User: The target is the putative calcineurin B subunit from Metakinetoplastina: MEVAAVASAPSAEEVSELRKHTRLSEAQITRLHERFTALDRCGKGLISPSDFQSIASVASNPLLSRVLTVVSSSGDGNISFVDFAKAFAVFLPQTDRQEKLRFTYMMYDIDGDGKISNSDLMEALKMMVGPNLTDVQLQQIVDKTFIEVDFNRDGFITFSDFEKLSLPISLDNAHVLQF

The starting minibinder is: PSFFLLFHLLLHVYLFFGLDAKSFNEYIKQLVEAMGSPGSPKEKYKTIAKIFKQVLKDLKNPKNRKEVKKMFDNFVKDEDEEFKKEYRKVMKQD

The predicted pose of the binder on its target:
Amino acid sequence: MEVAAVASAPSAEEVSELRKHTRLSEAQITRLHERFTALDRCGKGLISPSDFQSIASVASNPLLSRVLTVVSSSGDGNISFVDFAKAFAVFLPQTDRQEKLRFTYMMYDIDGDGKISNSDLMEALKMMVGPNLTDVQLQQIVDKTFIEVDFNRDGFITFSDFEKLSLPISLDNAHVLQF
Amino acid sequence: PSFFLLFHLLLHVYLFFGLDAKSFNEYIKQLVEAMGSPGSPKEKYKTIAKIFKQVLKDLKNPKNRKEVKKMFDNFVKDEDEEFKKEYRKVMKQD
Repeated sequence: MEVAAVASAPSAEEVSELRKHTRLSEAQITRLHERFTALDRCGKGLISPSDFQSIASVASNPLLSRVLTVVSSSGDGNISFVDFAKAFAVFLPQTDRQEKLRFTYMMYDIDGDGKISNSDLMEALKMMVGPNLTDVQLQQIVDKTFIEVDFNRDGFITFSDFEKLSLPISLDNAHVLQF
Repeated sequence: PSFFLLFHLLLHVYLFFGLDAKSFNEYIKQLVEAMGSPGSPKEKYKTIAKIFKQVLKDLKNPKNRKEVKKMFDNFVKDEDEEFKKEYRKVMKQD
């Protein structure tokens, strides 16, 4: 029955979107869809933060809410299949370095305005290390960081600043989202 | 070395190279303690190098381990000579 296979497979529109904007193969898209449907416990076509909490290895991720926000096209932390697959696609060897760096930059851009402000960096560090440091200690680190990495002297860490900082870092062959 | 740059480096290993979240949290905690300690720069450098070595031991994929080693080597190249010295010492140890 083709209806049952279609219900368990990505739509033609989803496949078309992913083939157009990523280097994922159809086999990779199918495999990712199987993983996605296993995580979508309510069958709504969206993975919620609570769905991710049901996976122990994912639930212990200190950046979970930030990752969900970055990959969520709706911005509410719910993840469509296309969102899920695009996030995985970022880490393919074929994906260029600048695209991988853009994803990482968005992790710090808390308010989504395309720049990393002092408050953005403060909030990002609080999410990641907050229990280990006081707000005063975090603010001191943030202020020193801006002195160190604001190469353009414009009061923000821009993507250009971030790109220069990240020159020695290889982003090939990452597998965080597959596991 | 800057806390942010070290955090950024470890974040990349966590996000892209298969370091698990419990290990990442533990290494960030150790890094915070080392950077906030009144100890000598040499002891801080030694502690950071040990964190790098422990991260490499935790990576299960040999290809990822090799790539992350290159990342750490490249990071250390831009640091002062005392850090390079301590890094080389730690990396030669079992």

Reply: Every structure and outcome here is a computed prediction, and none comes from measurement.

User: Does L15K sacrifice binding strength?

Reply: No, predicted strength is preserved. In helix 1 of the binder, L15 only grazes target L63. The mutant adopts a different pose, in which the lysine rests against target P62 and hydrogen-bonds to the backbone of M128. This brings no clear advantage, so the starting design remains the parent sequence, the best so far and the basis for the next mutant.

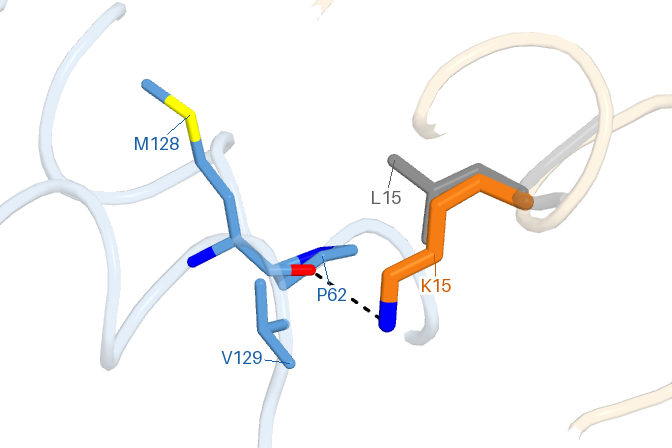
L15K near target P62, M128 and V129, with the old binder laid onto the new pose, the old side chain gray, the new one orange and target residues blue. The close-ups each come from a single predicted structure, whose polar contacts are dashed; some don't hold up in repeat predictions, and the text doesn't count them.

User: Assess whether L15V+F24Q damages binding to the target.

Reply: It doesn't; modelled binding is stable. The valine meets target L63 and M107. In helix 2, F24 has no steady partner, and the glutamine only brushes target P62 and M128. Binder F4 meanwhile trades target Y108 for V149. Neither change is kept.

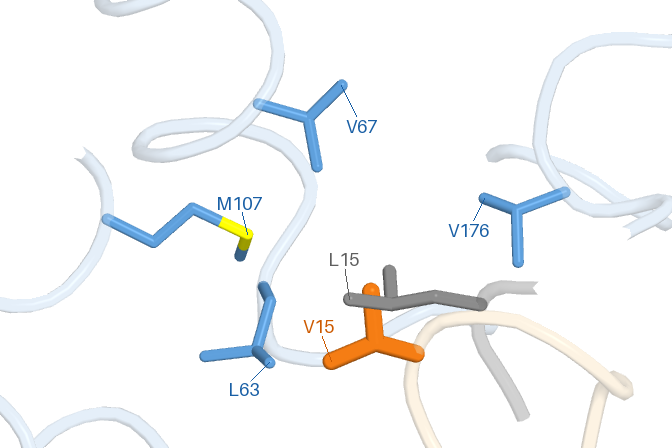
L15V beside target L63, V67, M107 and V176.

User: Could you check whether H8E+L9H+F24I gives the target a stronger partner than the parent sequence?

Reply: No, it is predicted to be an equivalent one. Binder H8 hydrogen-bonds to target Y108 and S166, and glutamate keeps only the bond to Y108. Histidine at position 9 loosens the contact with target I169, while I24 gains target L63. These losses and gains may cancel, and the parent sequence stands.

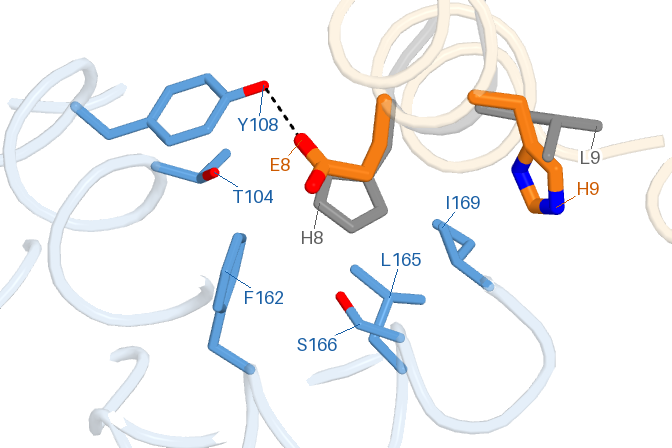
H8E+L9H among target Y108, F162, S166 and I169.

User: Would G36F help or hurt the interaction with the target?

Reply: It is predicted to help. Glycine at this helix 2 position has no side chain to offer, whereas phenylalanine reaches target I141, plausibly burying more nonpolar surface. Binder H12 also picks up target L101, and binder F16 picks up target V90. G36F enters the parent sequence.

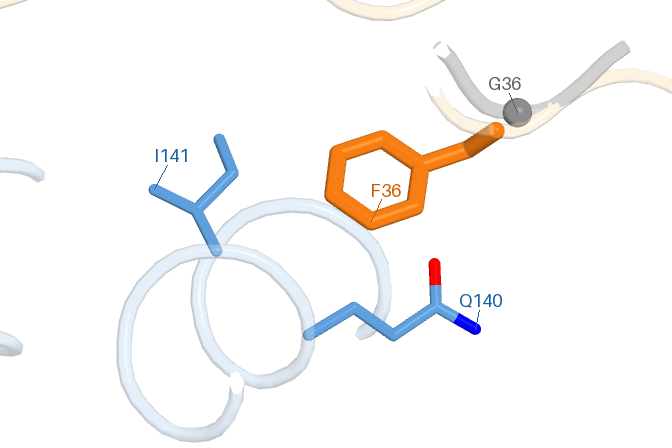
G36F near target Q140 and I141, with the old binder laid onto the new pose.

User: Is the Y14F+F16D mutant a stronger binder?

Reply: No, it is expected to bind about as well. Removing the Y14 hydroxyl removes a hydrogen bond to target N61. Binder F16 lies against target V90, F91, K100 and L171, whereas aspartate sits by the like-charged target D172. The pose shifts and binder F4 and L5 find target L167, which may offset these apparent costs. The changes are not kept.

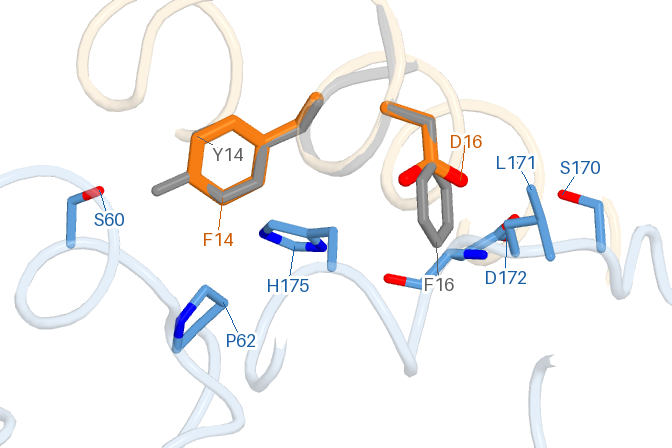
Y14F+F16D near target P62, L171 and D172, with the old binder laid onto the new pose.

User: Predict the direction in which F3Y+L15I+F16M shifts affinity for the target.

Reply: Downward; predicted affinity drops. Binder F3 leans on target I141, but the more polar tyrosine finds no lasting contact. The isoleucine gives up target L63 for glancing contacts, and the methionine keeps target F91 and adds a backbone hydrogen bond to H175. Looser packing along helix 1 is a likely cause, though no single change can be blamed. The parent sequence stays.

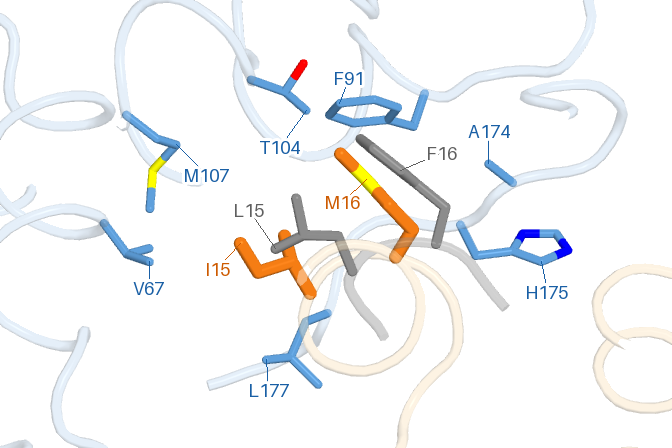
L15I+F16M among target F91, M107, H175 and L177.

User: Does F7R+F16I+F36L sacrifice binding strength?

Reply: Yes, a great deal of predicted strength is sacrificed. Three aromatic side chains go at once, including F7, which nestles against target Y108, L125 and V129. Putting a charge in that hydrophobic patch is a plausible culprit, but the mutant has no reliable modelled pose to confirm it, and the changes are not separated. All are dropped.

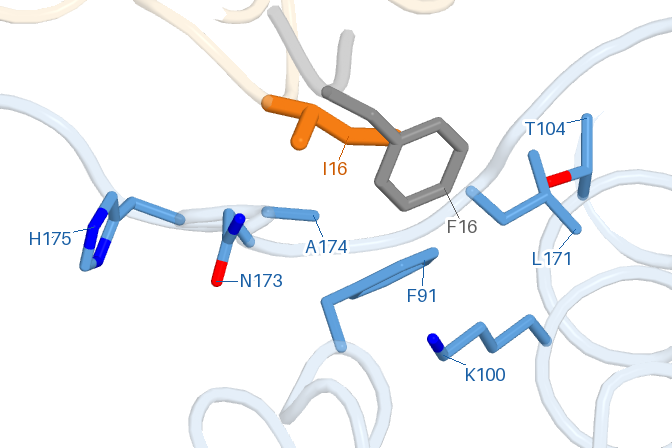
F16I with target F91, K100, T104 and L171.

User: Assess whether F4W damages binding to the target.

Reply: It does; computed binding suffers. Binder F4, early in helix 1, occupies a pocket of target Y108, L121, T145 and L165. Tryptophan keeps these and adds target V149 and F162, so the contacts don't explain the loss. The larger ring may simply fit less comfortably. F4 stays.

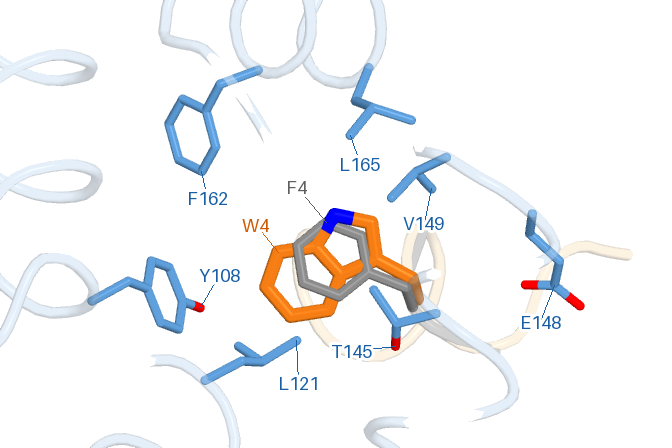
F4W among target Y108, L121, T145, V149, F162 and L165.

User: Could you check whether F4S gives the target a stronger partner than the parent sequence?

Reply: No, an equivalent one, by prediction. Serine gives up most of that pocket but stays against target L165 and hydrogen-bonds to target E148 through both side chain and backbone. Binder L5 also gains target P168 and I169. These additions may make up for the missing ring. The parent sequence is unchanged.

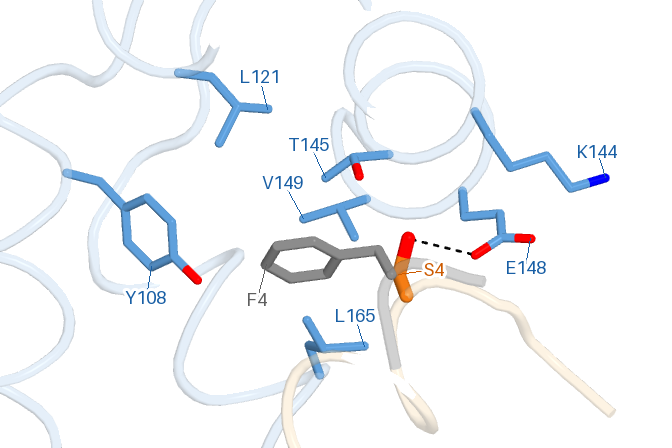
F4S near target Y108, T145, E148 and L165.

User: Would F4H+F17H+E67Q help or hurt the interaction?

Reply: It is predicted to hurt badly. In the parent sequence, F4 fills its pocket, loop residue F17 touches target L171 and A174, and E67 in helix 4 skims target S170, D172 and N173. The mutant cannot be placed on the target with confidence. Swapping two hydrophobic rings for more polar histidines may be responsible. Nothing is carried forward.

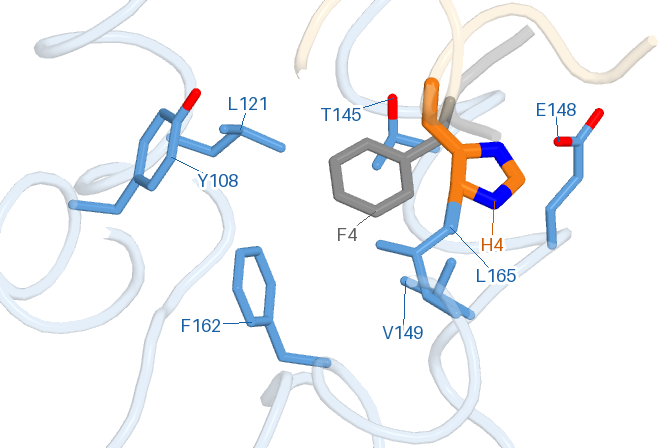
F4H with target Y108, L121, T145 and L165.

User: Is the F4H+H8S mutant a stronger binder?

Reply: No, it is predicted to be a far weaker one, again without a trustworthy pose. Binder H8 lies against target F162, L165 and I169 and hydrogen-bonds to S166, a span that serine is probably too short to cover. Both mutants containing F4H fare very poorly, which casts suspicion on that change without isolating it. The parent sequence stands.

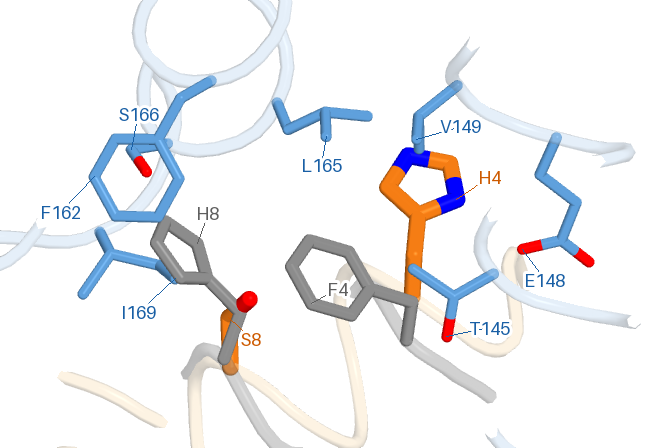
F4H+H8S with target T145, F162, L165, S166 and I169.

User: Predict the direction in which F17Y+N64S shifts affinity.

Reply: Upward; affinity is expected to rise. The tyrosine keeps target A174 and hydrogen-bonds to the backbone of S170. In helix 4, serine loses the bond from N64 to the backbone of target H175, while binder E67 gains one to target S170. Better polar pairing around that target serine may explain the gain, though the credit belongs to the pair. Both join the parent sequence.

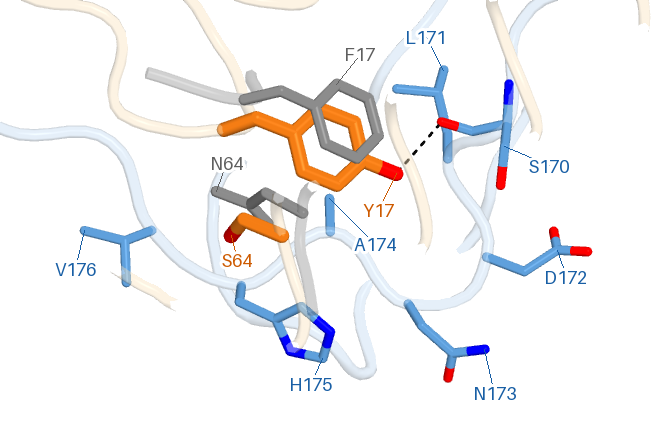
F17Y+N64S beside target S170, A174 and H175.

User: Does A21P+K70R sacrifice binding strength?

Reply: No, modelled strength is preserved. Binder position 21, in helix 2, only grazes target N61 with either residue. K70 in helix 4 has no steady partner, and arginine merely brings its positive charge near target R97. Little is gained at the interface, and neither change is kept.

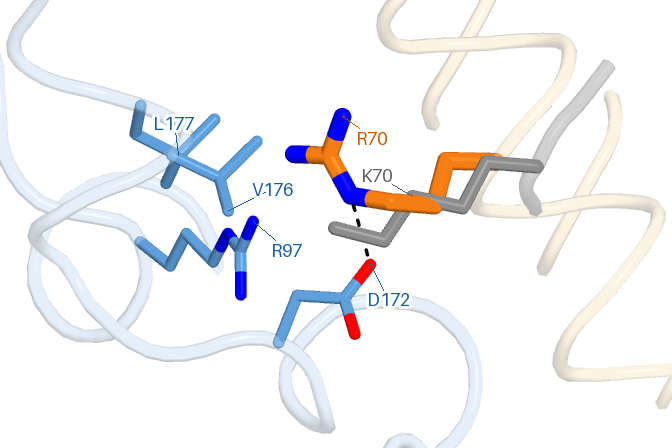
K70R near target R97, D172, V176 and L177.

User: Assess whether L15A damages binding.

Reply: It does; predicted binding suffers. Binder L15 only lightly touches target F91, T104 and V176, yet with alanine the pose shifts. A15 meets target N61 and L63, while binder F4, L5 and F7 lose target L121, L165 and Y108, respectively. Since lysine and valine are tolerated in earlier mutants, some bulk here may help seat helix 1. L15 stays.

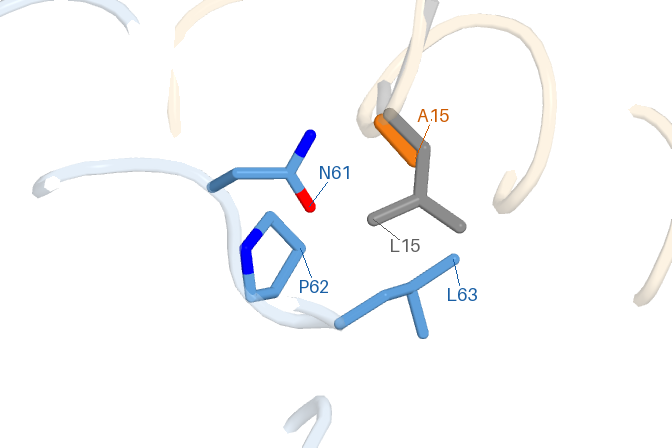
L15A near target N61, P62 and L63, with the old binder laid onto the new pose.

User: Could you check whether L9I gives the target a stronger partner than the parent sequence?

Reply: No, the prediction is an equivalent one. Isoleucine sits more firmly against target I169 than leucine does, but this swap between similar hydrophobic side chains in helix 1 seems too modest to matter. The parent sequence keeps L9.

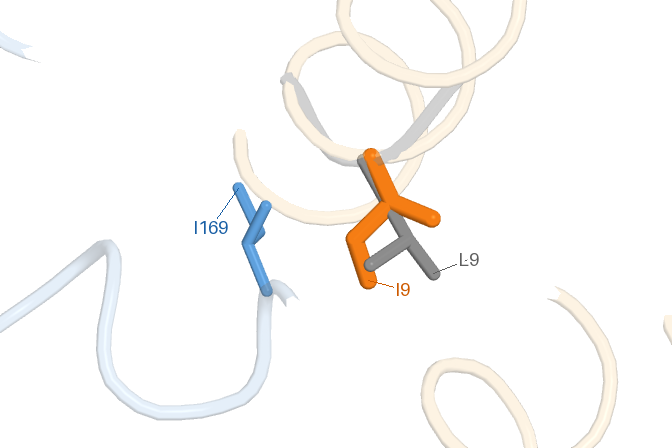
L9I beside target I169.

User: Would F7I+N25F+D78I help or hurt the interaction?

Reply: It would help, according to the prediction. The pose shifts, and I7 keeps only target M128 from the partners of F7. In helix 2, N25 touches target P62, whereas phenylalanine covers target L63 and M128. In helix 4, position 78 goes from no steady contact to brushing target P168 and L177. Binder L11 also gains target M128, so a tighter hydrophobic cluster there may be the reason, though no change is isolated. All three enter the parent sequence.

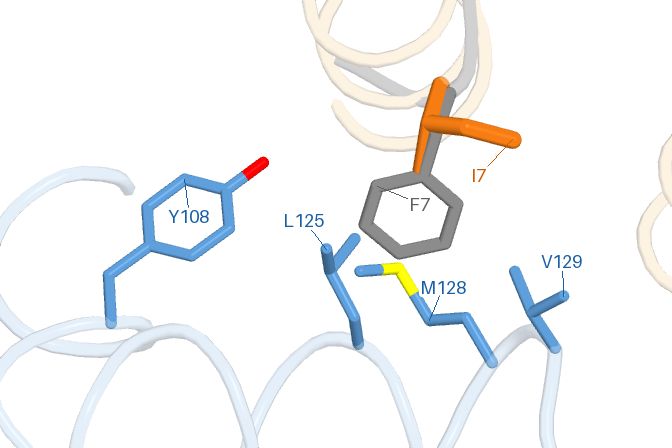
F7I among target Y108, L125, M128 and V129.

User: Is the F24Y+F75L+K77F mutant a stronger binder?

Reply: No, it is modelled as a weaker one. The tyrosine hydrogen-bonds to the backbone of target M128, but binder positions 7, 24 and 25 all lose their packing against that methionine. In helix 4, L75 settles closer to target P168, while F77 meets target L177 and forfeits the lysine's hydrogen bond to the backbone of A174. Either loss could matter, and the changes are dropped.

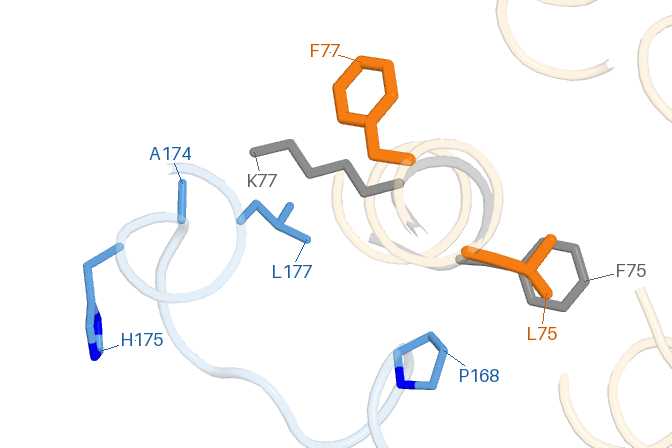
F75L+K77F near target P168, A174, H175 and L177.

User: Predict the direction in which L9I+Y14F+K70R shifts affinity.

Reply: Upward; computed affinity rises. I9 retains target I169, and F14 retains target L63 while losing the hydrogen bond to N61. Like the lysine, R70 lies near the positive target R97, but it now rests against R97 and N173 and hydrogen-bonds to the backbones of target I169 and L171. Those bonds may outweigh the repulsion. Each change also appears in an earlier neutral mutant, so the benefit seems to depend on their combination or on the newer parent sequence. All three are kept.

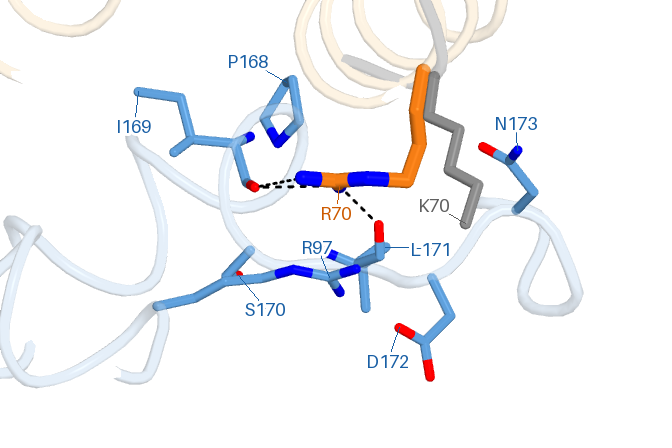
K70R among target R97, I169, L171 and N173.

User: Which design is best overall?

Reply: The one carrying F7I+L9I+Y14F+F17Y+N25F+G36F+N64S+K70R+D78I. It is predicted to bind far better than the start, with a confidently modelled interface.

Its sequence is: PSFFLLIHILLHVFLFYGLDAKSFFEYIKQLVEAMFSPGSPKEKYKTIAKIFKQVLKDLKNPKSRKEVKRMFDNFVKIEDEEFKKEYRKVMKQD

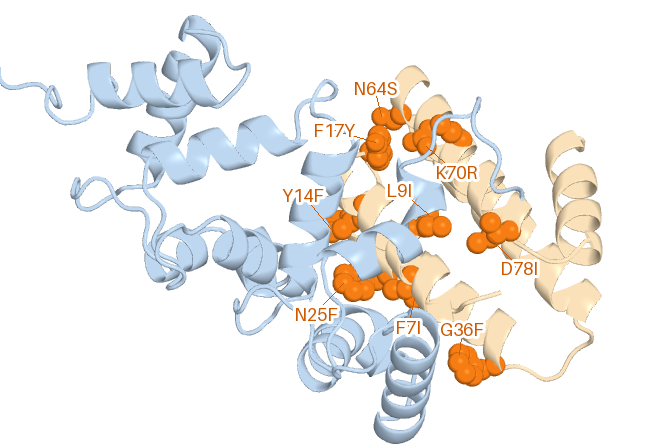
The whole final complex, with the target pale blue, the binder pale orange and side chains that differ from the start as orange spheres.

User: What does this target want from a binder?

Reply: The predictions favor a largely hydrophobic helix 1 with a few polar anchors. Binder F3 covers target V129, L133 and I141, and F4 fills the pocket by target Y108, L121 and L165. I7 and L11 meet target M128, L15 meets target T104 and M107, and F16 lies against target V90, F91 and F103. Binder H8 hydrogen-bonds to target Y108 and S166, and H12 to target T104.

From helix 2, they favor nonpolar rings: F24 and F25 over target L63 and M128, and F36 by target I141, the only improvement traced to a single change. From helix 4, they favor hydrogen-bond donors such as R70 and N74 facing the target backbone from P168 to L171, with binder E67 forming a salt bridge to target R97.

They disfavor tryptophan at binder position 4 and alanine at 15. Histidine at 4, arginine at 7 and tyrosine at 3 or 24 are also suspect, though each appears only alongside other changes. Extra contacts alone are a poor guide: at position 4, tryptophan touches more of the target yet lowers predicted binding, while the much smaller serine preserves it.